# Nanobody design against a Rhodospirillales cupin

The target is a cupin from a Rhodospirillales bacterium, and the sequence used may represent one domain of the protein.

Target sequence: MIGDFNEIDIEGGWETPEGYPPTVGSKILSGGLDEANRTGRCTLLMRYLPGTDDPRVLSHDFFEEVWVLDGEMDWLDADGGIVQHIPKNSYVCRPPHVPHGPFRSKTGCLILVNFYYADEGE

The site combines a proline-rich loop at G19–T23, a mixed strand and loop stretch at P50–L58, and neighboring residues including G12, G13 and R104. The binder is a nanobody, numbered sequentially rather than by an antibody scheme.

Starting binder: QVQLQESGGGLVQPGGSLRLSCSASGSISSIYSVGWYRQALGKQRELVANIFSGGSITYIDSVKGRFTISRDNAKNMVYLQMNSLKPEDTAVYFCNAFKLEGYYSGSGTNYWGQGTQVTVSS

Co-folded model of the target and the binder:
Amino acid sequence: MIGDFNEIDIEGGWETPEGYPPTVGSKILSGGLDEANRTGRCTLLMRYLPGTDDPRVLSHDFFEEVWVLDGEMDWLDADGGIVQHIPKNSYVCRPPHVPHGPFRSKTGCLILVNFYYADEGE
Amino acid sequence: QVQLQESGGGLVQPGGSLRLSCSASGSISSIYSVGWYRQALGKQRELVANIFSGGSITYIDSVKGRFTISRDNAKNMVYLQMNSLKPEDTAVYFCNAFKLEGYYSGSGTNYWGQGTQVTVSS
Repeated sequence: MIGDFNEIDIEGGWETPEGYPPTVGSKILSGGLDEANRTGRCTLLMRYLPGTDDPRVLSHDFFEEVWVLDGEMDWLDADGGIVQHIPKNSYVCRPPHVPHGPFRSKTGCLILVNFYYADEGE
Repeated sequence: QVQLQESGGGLVQPGGSLRLSCSASGSISSIYSVGWYRQALGKQRELVANIFSGGSITYIDSVKGRFTISRDNAKNMVYLQMNSLKPEDTAVYFCNAFKLEGYYSGSGTNYWGQGTQVTVSS
């Protein structure tokens, strides 16, 4: 992956991340996090199949940047009401410890995700 | 502590139908989704269909329109009606349950049955 352009197969090879609903898949494009030592960075694709319903509210000690490459999702409140509709080309940078979720995706989506620990003002 | 038992597999001709059943027992009150996966010989296990507690349903494209997932919450059963079966549907079919772990923690556990063989051949 690093140093050369690679075609990515978005039709298969998806793996559900630990703790996620089975309709969510991910692929690591580059890097990795070492959460025990609070170091590293990771870039991955995540794919939500149409009808995905992830009720979890997540929080973590690293930065997360997300770009919606295709499709859409909704951010929900505790009662299932839509806080924000998130269409294609939406972007967010979440600093550490910012809660996020629940999310649903009626039509499915493909998102680019960057996780990292920032040492130098990132 | 979630125990899943599949039944209903067998040998069928192309174009035929089968109905798979899965019974769930044990600590089932926090199951958030139930579904069916399949694993063909020499291949990865793949999602076939999933139904979330709120009613949202996901199918993979290759079965859409031919397979129908349903559940009976009173009996703790989930079903997969498989119509217009094709040789490429030949696989071991596994029942899956995604159970939420802890309030607000945002984690879950996937439980699996032992599988039931479906063979589609002329």

Initially, binder Y32 hydrogen-bonds to target D53, while binder F98 lies along target G19–P22. All structures and binding outcomes here are computed; none is an experimental measurement. Every mutation is in the binder, and each variant is built on and compared with the running best.

## 1. S56R/L100V

With S56R/L100V, the modelled interface improves. In CDR2, binder S56 hydrogen-bonds to the backbone of target G51, whereas the longer, positive arginine forms a salt bridge with target D53, despite the like charge of target R104 nearby. In CDR3, the smaller V100 only grazes target P55, which leucine rested against.

The pose shifts, adding contacts from binder Y37, Q44 and N110 to target T23, G12 and P22, respectively, while others drop away, including Y37's hydrogen bond. The salt bridge plausibly helps, but neither mutation is isolated. Both carry forward.

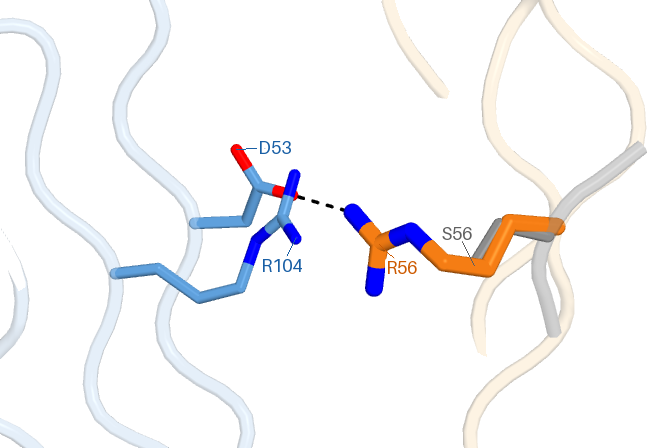
S56R near target D53 and R104, with the old binder laid onto the new pose, the old side chain gray, the new one orange and target residues blue. These views use one predicted model apiece and draw its polar contacts as dashes; only those that persist from model to model count as bonds in the text.

## 2. Y32S/Y103R

Y32S/Y103R is predicted to be very harmful, and the model cannot place the binder reliably. Binder Y32, in CDR1, had supplied a hydrogen bond to target D53 and a ring against D53 and P55. Serine keeps a hydroxyl but probably lacks the reach. Binder Y103, in CDR3, had only brushed target V57, making Y32S the likelier cause.

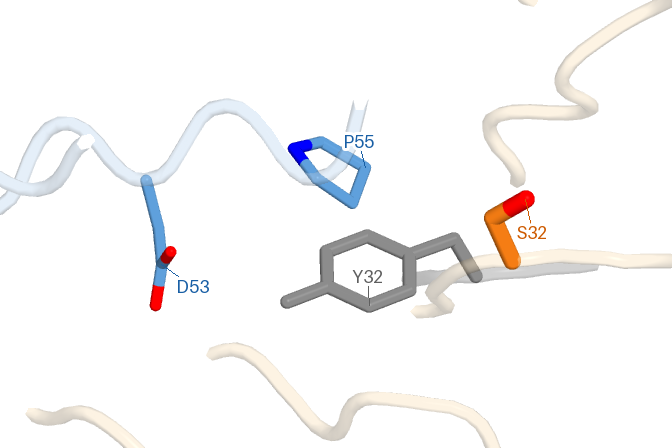
Y32S with target D53 and P55.

## 3. Y32R/G106H

Predicted binding is much weaker for Y32R/G106H, with no dependable pose. Arginine could in principle pair with target D53, but it lacks the ring that binder Y32 sets against target P55. Histidine adds bulk in CDR3 where G106 skimmed target G19 and R56–L58. Either change could be responsible.

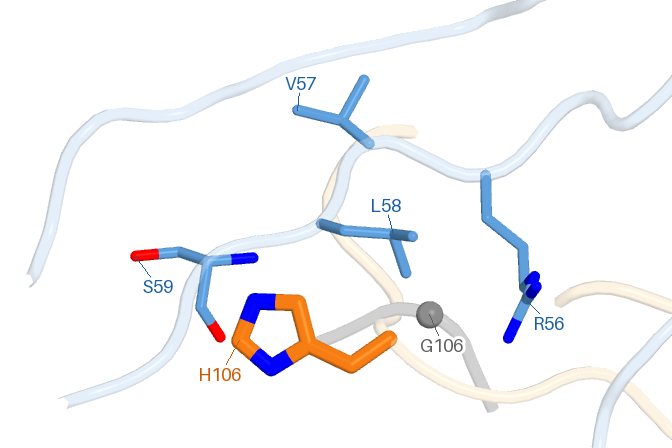
G106H beside target R56, V57, L58 and S59.

## 4. Y104S/S107G

The modelled interface deteriorates with Y104S/S107G. Binder Y104, in CDR3, lies against target V57, which the small serine scarcely reaches. Position 107 makes only glancing contact before and after, and binder Y37 loses target T23. Reduced cover over the hydrophobic valine may contribute, as may a looser loop.

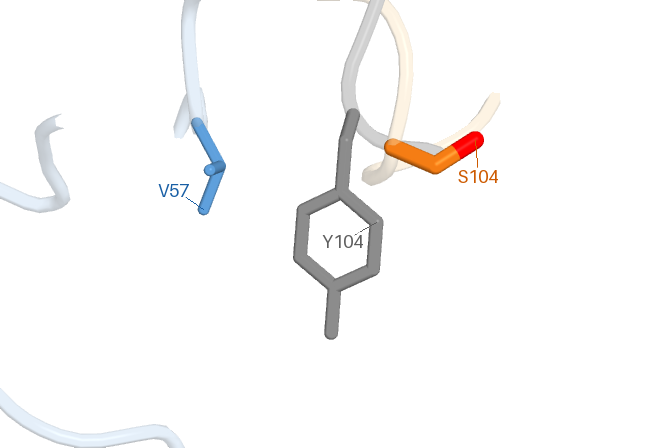
Y104S with target V57.

## 5. R56K/G108Y

R56K/G108Y makes the modelled interface deteriorate sharply, leaving the binding position uncertain. Lysine retains the charge that binder R56 offers target D53, but has a shorter reach and different hydrogen-bonding geometry. Tyrosine puts a large ring where binder G108, in CDR3, passed lightly by target G19 and R56. The result cannot establish whether lysine alone would serve.

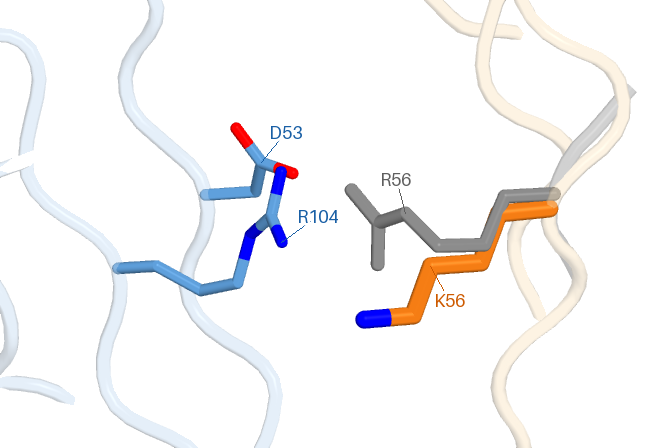
R56K near target D53 and R104, with the variant laid onto the earlier design's pose.

## 6. Y104E/G106H

For Y104E/G106H, predicted binding is weaker. Glutamate exchanges binder Y104's close contact with target V57 for marginal ones, while H106 merely brushes target E18, G19 and R56. Binder L47, F52 and R56 gain contacts, but the framework loses those from Y37 to target T23 and Q44 to target G12.

A charged side chain probably suits the valine poorly. Because a pose survives with H106 here, the failure in variant 3 more likely involves Y32R.

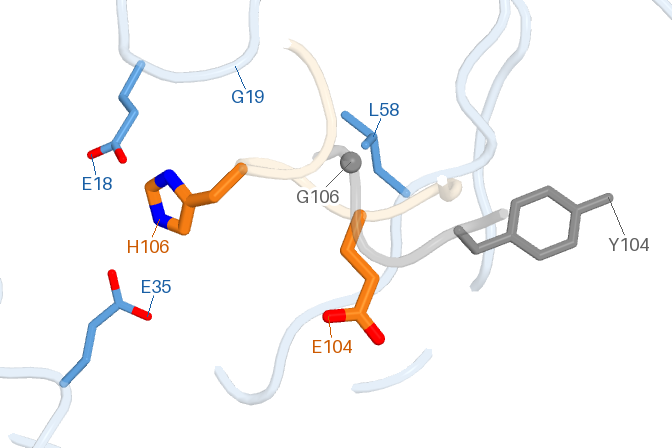
Y104E/G106H near target E18, G19, E35 and L58, with the old binder laid onto the new pose.

## 7. N96G/Y104F

A large deterioration of the modelled interface follows N96G/Y104F, and no credible pose emerges. Binder N96 had only slight contact with target P22, and phenylalanine preserves the ring that met target V57, so the contacts do not explain this. Glycine might destabilize the base of CDR3, or the tyrosine hydroxyl might have an unseen role.

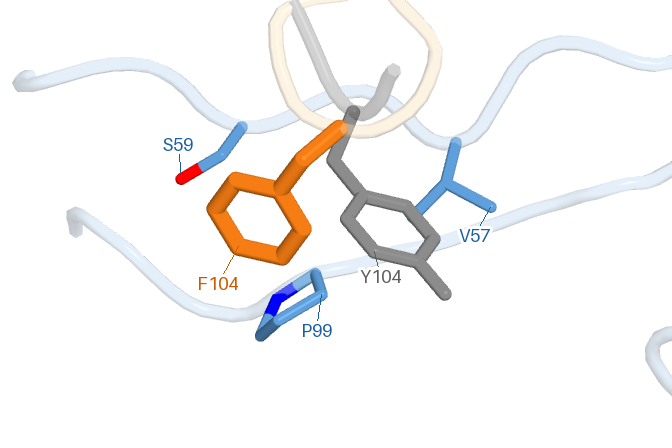
Y104F with target V57, S59 and P99.

## 8. F98D/Y103W

F98D/Y103W leaves predicted binding far weaker and the complex unresolved. Binder F98, in CDR3, had rested against target G19, Y20, P21 and P55. A short, charged aspartate is a poor substitute on this largely nonpolar surface. That is the likelier problem, although the larger ring at the lightly engaged position 103 could contribute.

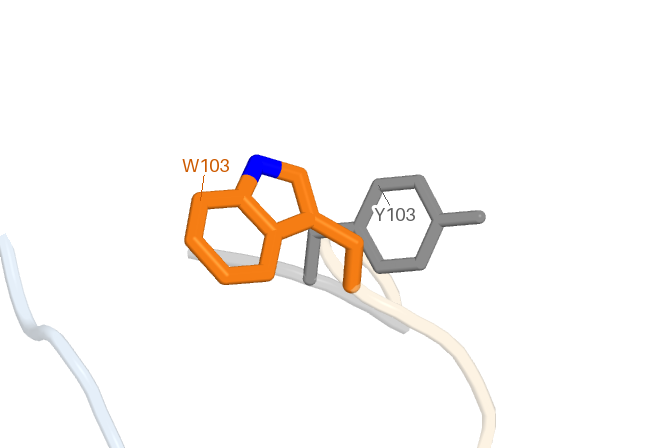
Y103W, with the variant laid onto the earlier design's pose and no target residue close enough to draw.

## 9. Y32W/G108N

The pair Y32W/G108N is predicted to be severely harmful, and the binder finds no reliable placement. Tryptophan is aromatic, but it is bulkier than binder Y32 and cannot present the same hydroxyl to target D53. Asparagine also replaces the flexible binder G108 beside target G19 and R56, so the blame cannot be divided.

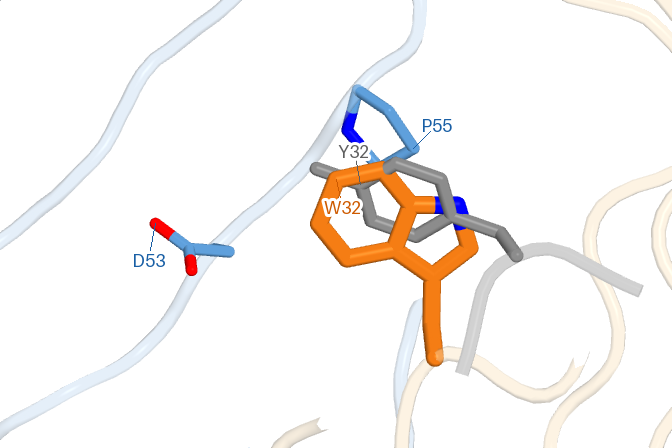
Y32W with target D53 and P55.

## 10. Y32F/V100L

With Y32F/V100L, predicted binding is much weaker, and the pose becomes uncertain. Phenylalanine keeps the ring of binder Y32 but removes the hydroxyl that bonds to target D53. Leucine, replacing a valine that grazed target P55 and R56, was already accommodated in the starting design. This points toward the hydroxyl, though leucine may fit the shifted pose less well.

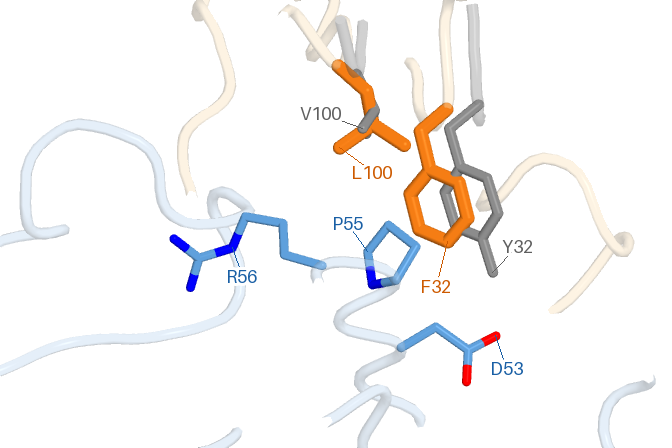
Y32F/V100L with target D53, P55 and R56.

## 11. T58Q/F98Y

T58Q/F98Y is predicted to be helpful. Binder T58, in CDR2, has no persistent contact in the running best, whereas the longer glutamine lies against target G51 and hydrogen-bonds to its backbone. Binder Y98 keeps phenylalanine's contacts with target G19–P21 and P55, adding hydrogen bonds to the G19 backbone and target R56. Binder V100 also settles against target P55.

Both mutations add polar contacts without sacrificing packing, which may explain the gain. They carry forward together.

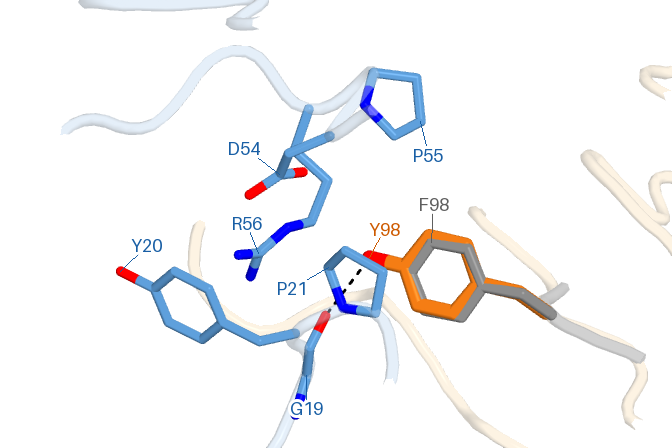
F98Y with target G19, Y20, P21, D54, P55 and R56.

## 12. G108P/T109S

The modelled interface deteriorates under G108P/T109S. Binder P108 sits more closely against target G19 and R56 than glycine did, while position 109 has no lasting contact either way. However, binder Y98 loses its hydrogen bond to target R56, and binder V100 loses contact with target P55 and R56. Proline may constrain CDR3 at its neighbors' expense.

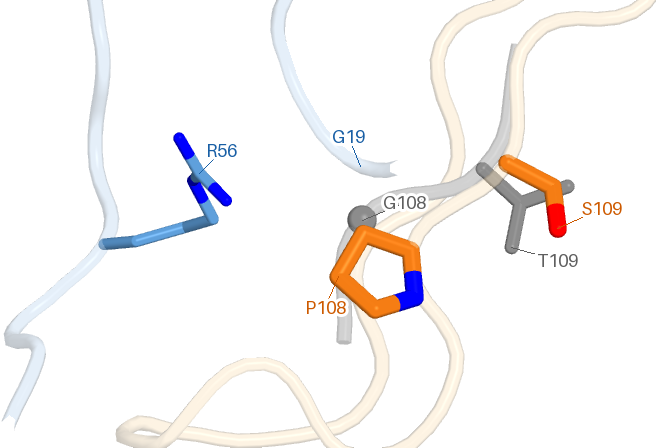
G108P/T109S with target G19 and R56.

## 13. S105Y/G108Y

Predicted binding is far weaker with S105Y/G108Y, which yields no trustworthy pose. Binder S105 had skirted target L58 and S59, and binder G108 target G19 and R56. The large rings may crowd this part of CDR3. Every replacement tried at 108 accompanies a setback, suggesting a preference for glycine, although none is tested alone.

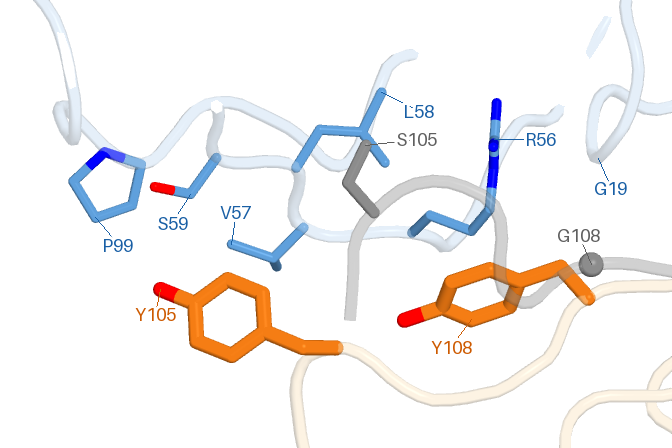
S105Y/G108Y near target G19, R56, V57 and L58, with the variant laid onto the earlier design's pose.

## 14. G102D/T109S

The modelled interface improves with G102D/T109S. Neither CDR3 position holds a steady target contact before or after, but their neighbors change. Binder Y103 now rests on target P55 and forms a backbone-to-backbone hydrogen bond with target V57, while the binder G106 backbone bonds to target R56. Binder V100 gives up target P55 and R56.

The effect appears indirect, perhaps through loop shape. T109S also appears in variant 12, which hints at G102D as the driver without isolating it. Both carry forward.

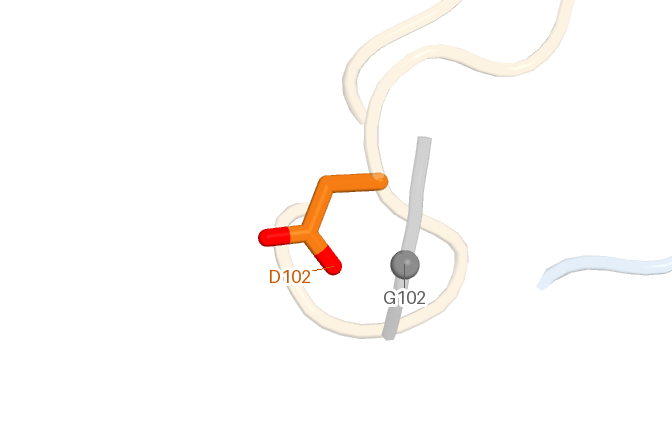
G102D, with no target residue close enough to draw.

## 15. Y98F/N110W

Y98F/N110W is predicted to be highly harmful, leaving no convincing placement. Phenylalanine removes the hydroxyl linking binder Y98 to the target G19 backbone. Tryptophan replaces binder N110, in CDR3, which had bonded to the target Y20 backbone and rested against P22. Earlier designs hold a pose with F98, so N110W is the stronger suspect.

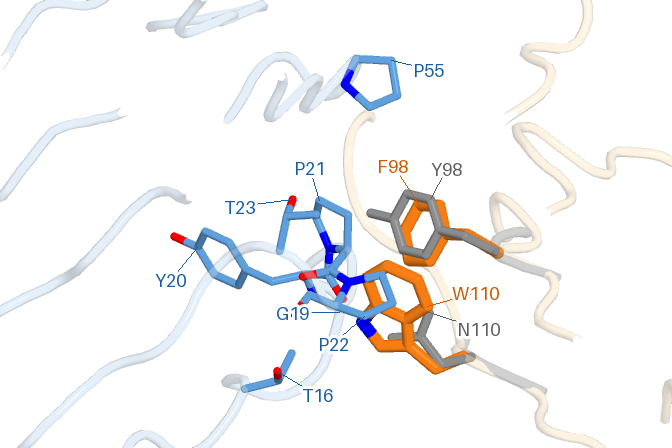
Y98F/N110W near target G19–T23 and P55, with the variant laid onto the earlier design's pose.

## The resulting design

Variant 14 is the overall best, carrying S56R/T58Q/F98Y/L100V/G102D/T109S. Its predicted binding is much stronger than the starting design's, with moderate confidence in the modelled interface.

Final binder: QVQLQESGGGLVQPGGSLRLSCSASGSISSIYSVGWYRQALGKQRELVANIFSGGRIQYIDSVKGRFTISRDNAKNMVYLQMNSLKPEDTAVYFCNAYKVEDYYSGSGSNYWGQGTQVTVSS

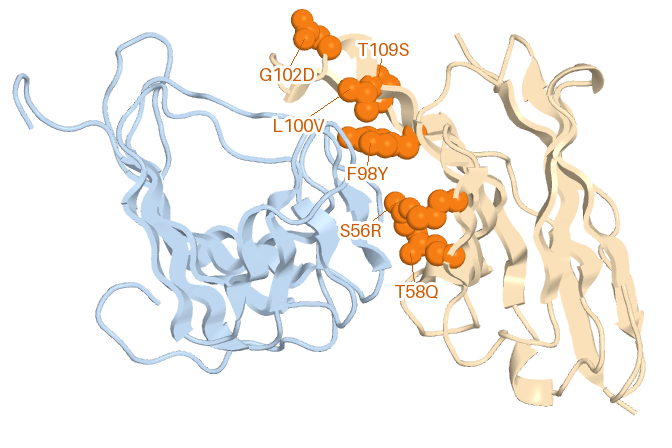
The final complex, with the target pale blue, the binder pale orange and side chains that differ from the start shown as orange spheres.

## What this target wants

The predictions favor tyrosine at binder 32 and arginine at binder 56 around target D53, supported by binder F52, with glutamine at binder 58 reaching the target G51 backbone. Along target G19–T23, they favor an aromatic at binder 98, preferably tyrosine, and a compact hydrogen-bonding residue such as asparagine at 110. Binder framework residues Y37, L47 and W112 cover target P22 and T23, while Q44 reaches target G12 and G13.

At target P55–V57, the favored arrangement uses binder Y103 and Y104 for packing, together with CDR3 backbone hydrogen bonds. Positions outside the interface, such as binder 102, may help shape that loop.

The predictions argue against replacing binder Y32, Y104 or G108, putting aspartate at 98, or adding bulk at 105, 106 or 110. Since all mutations are tested in pairs, each single-position preference remains an inference.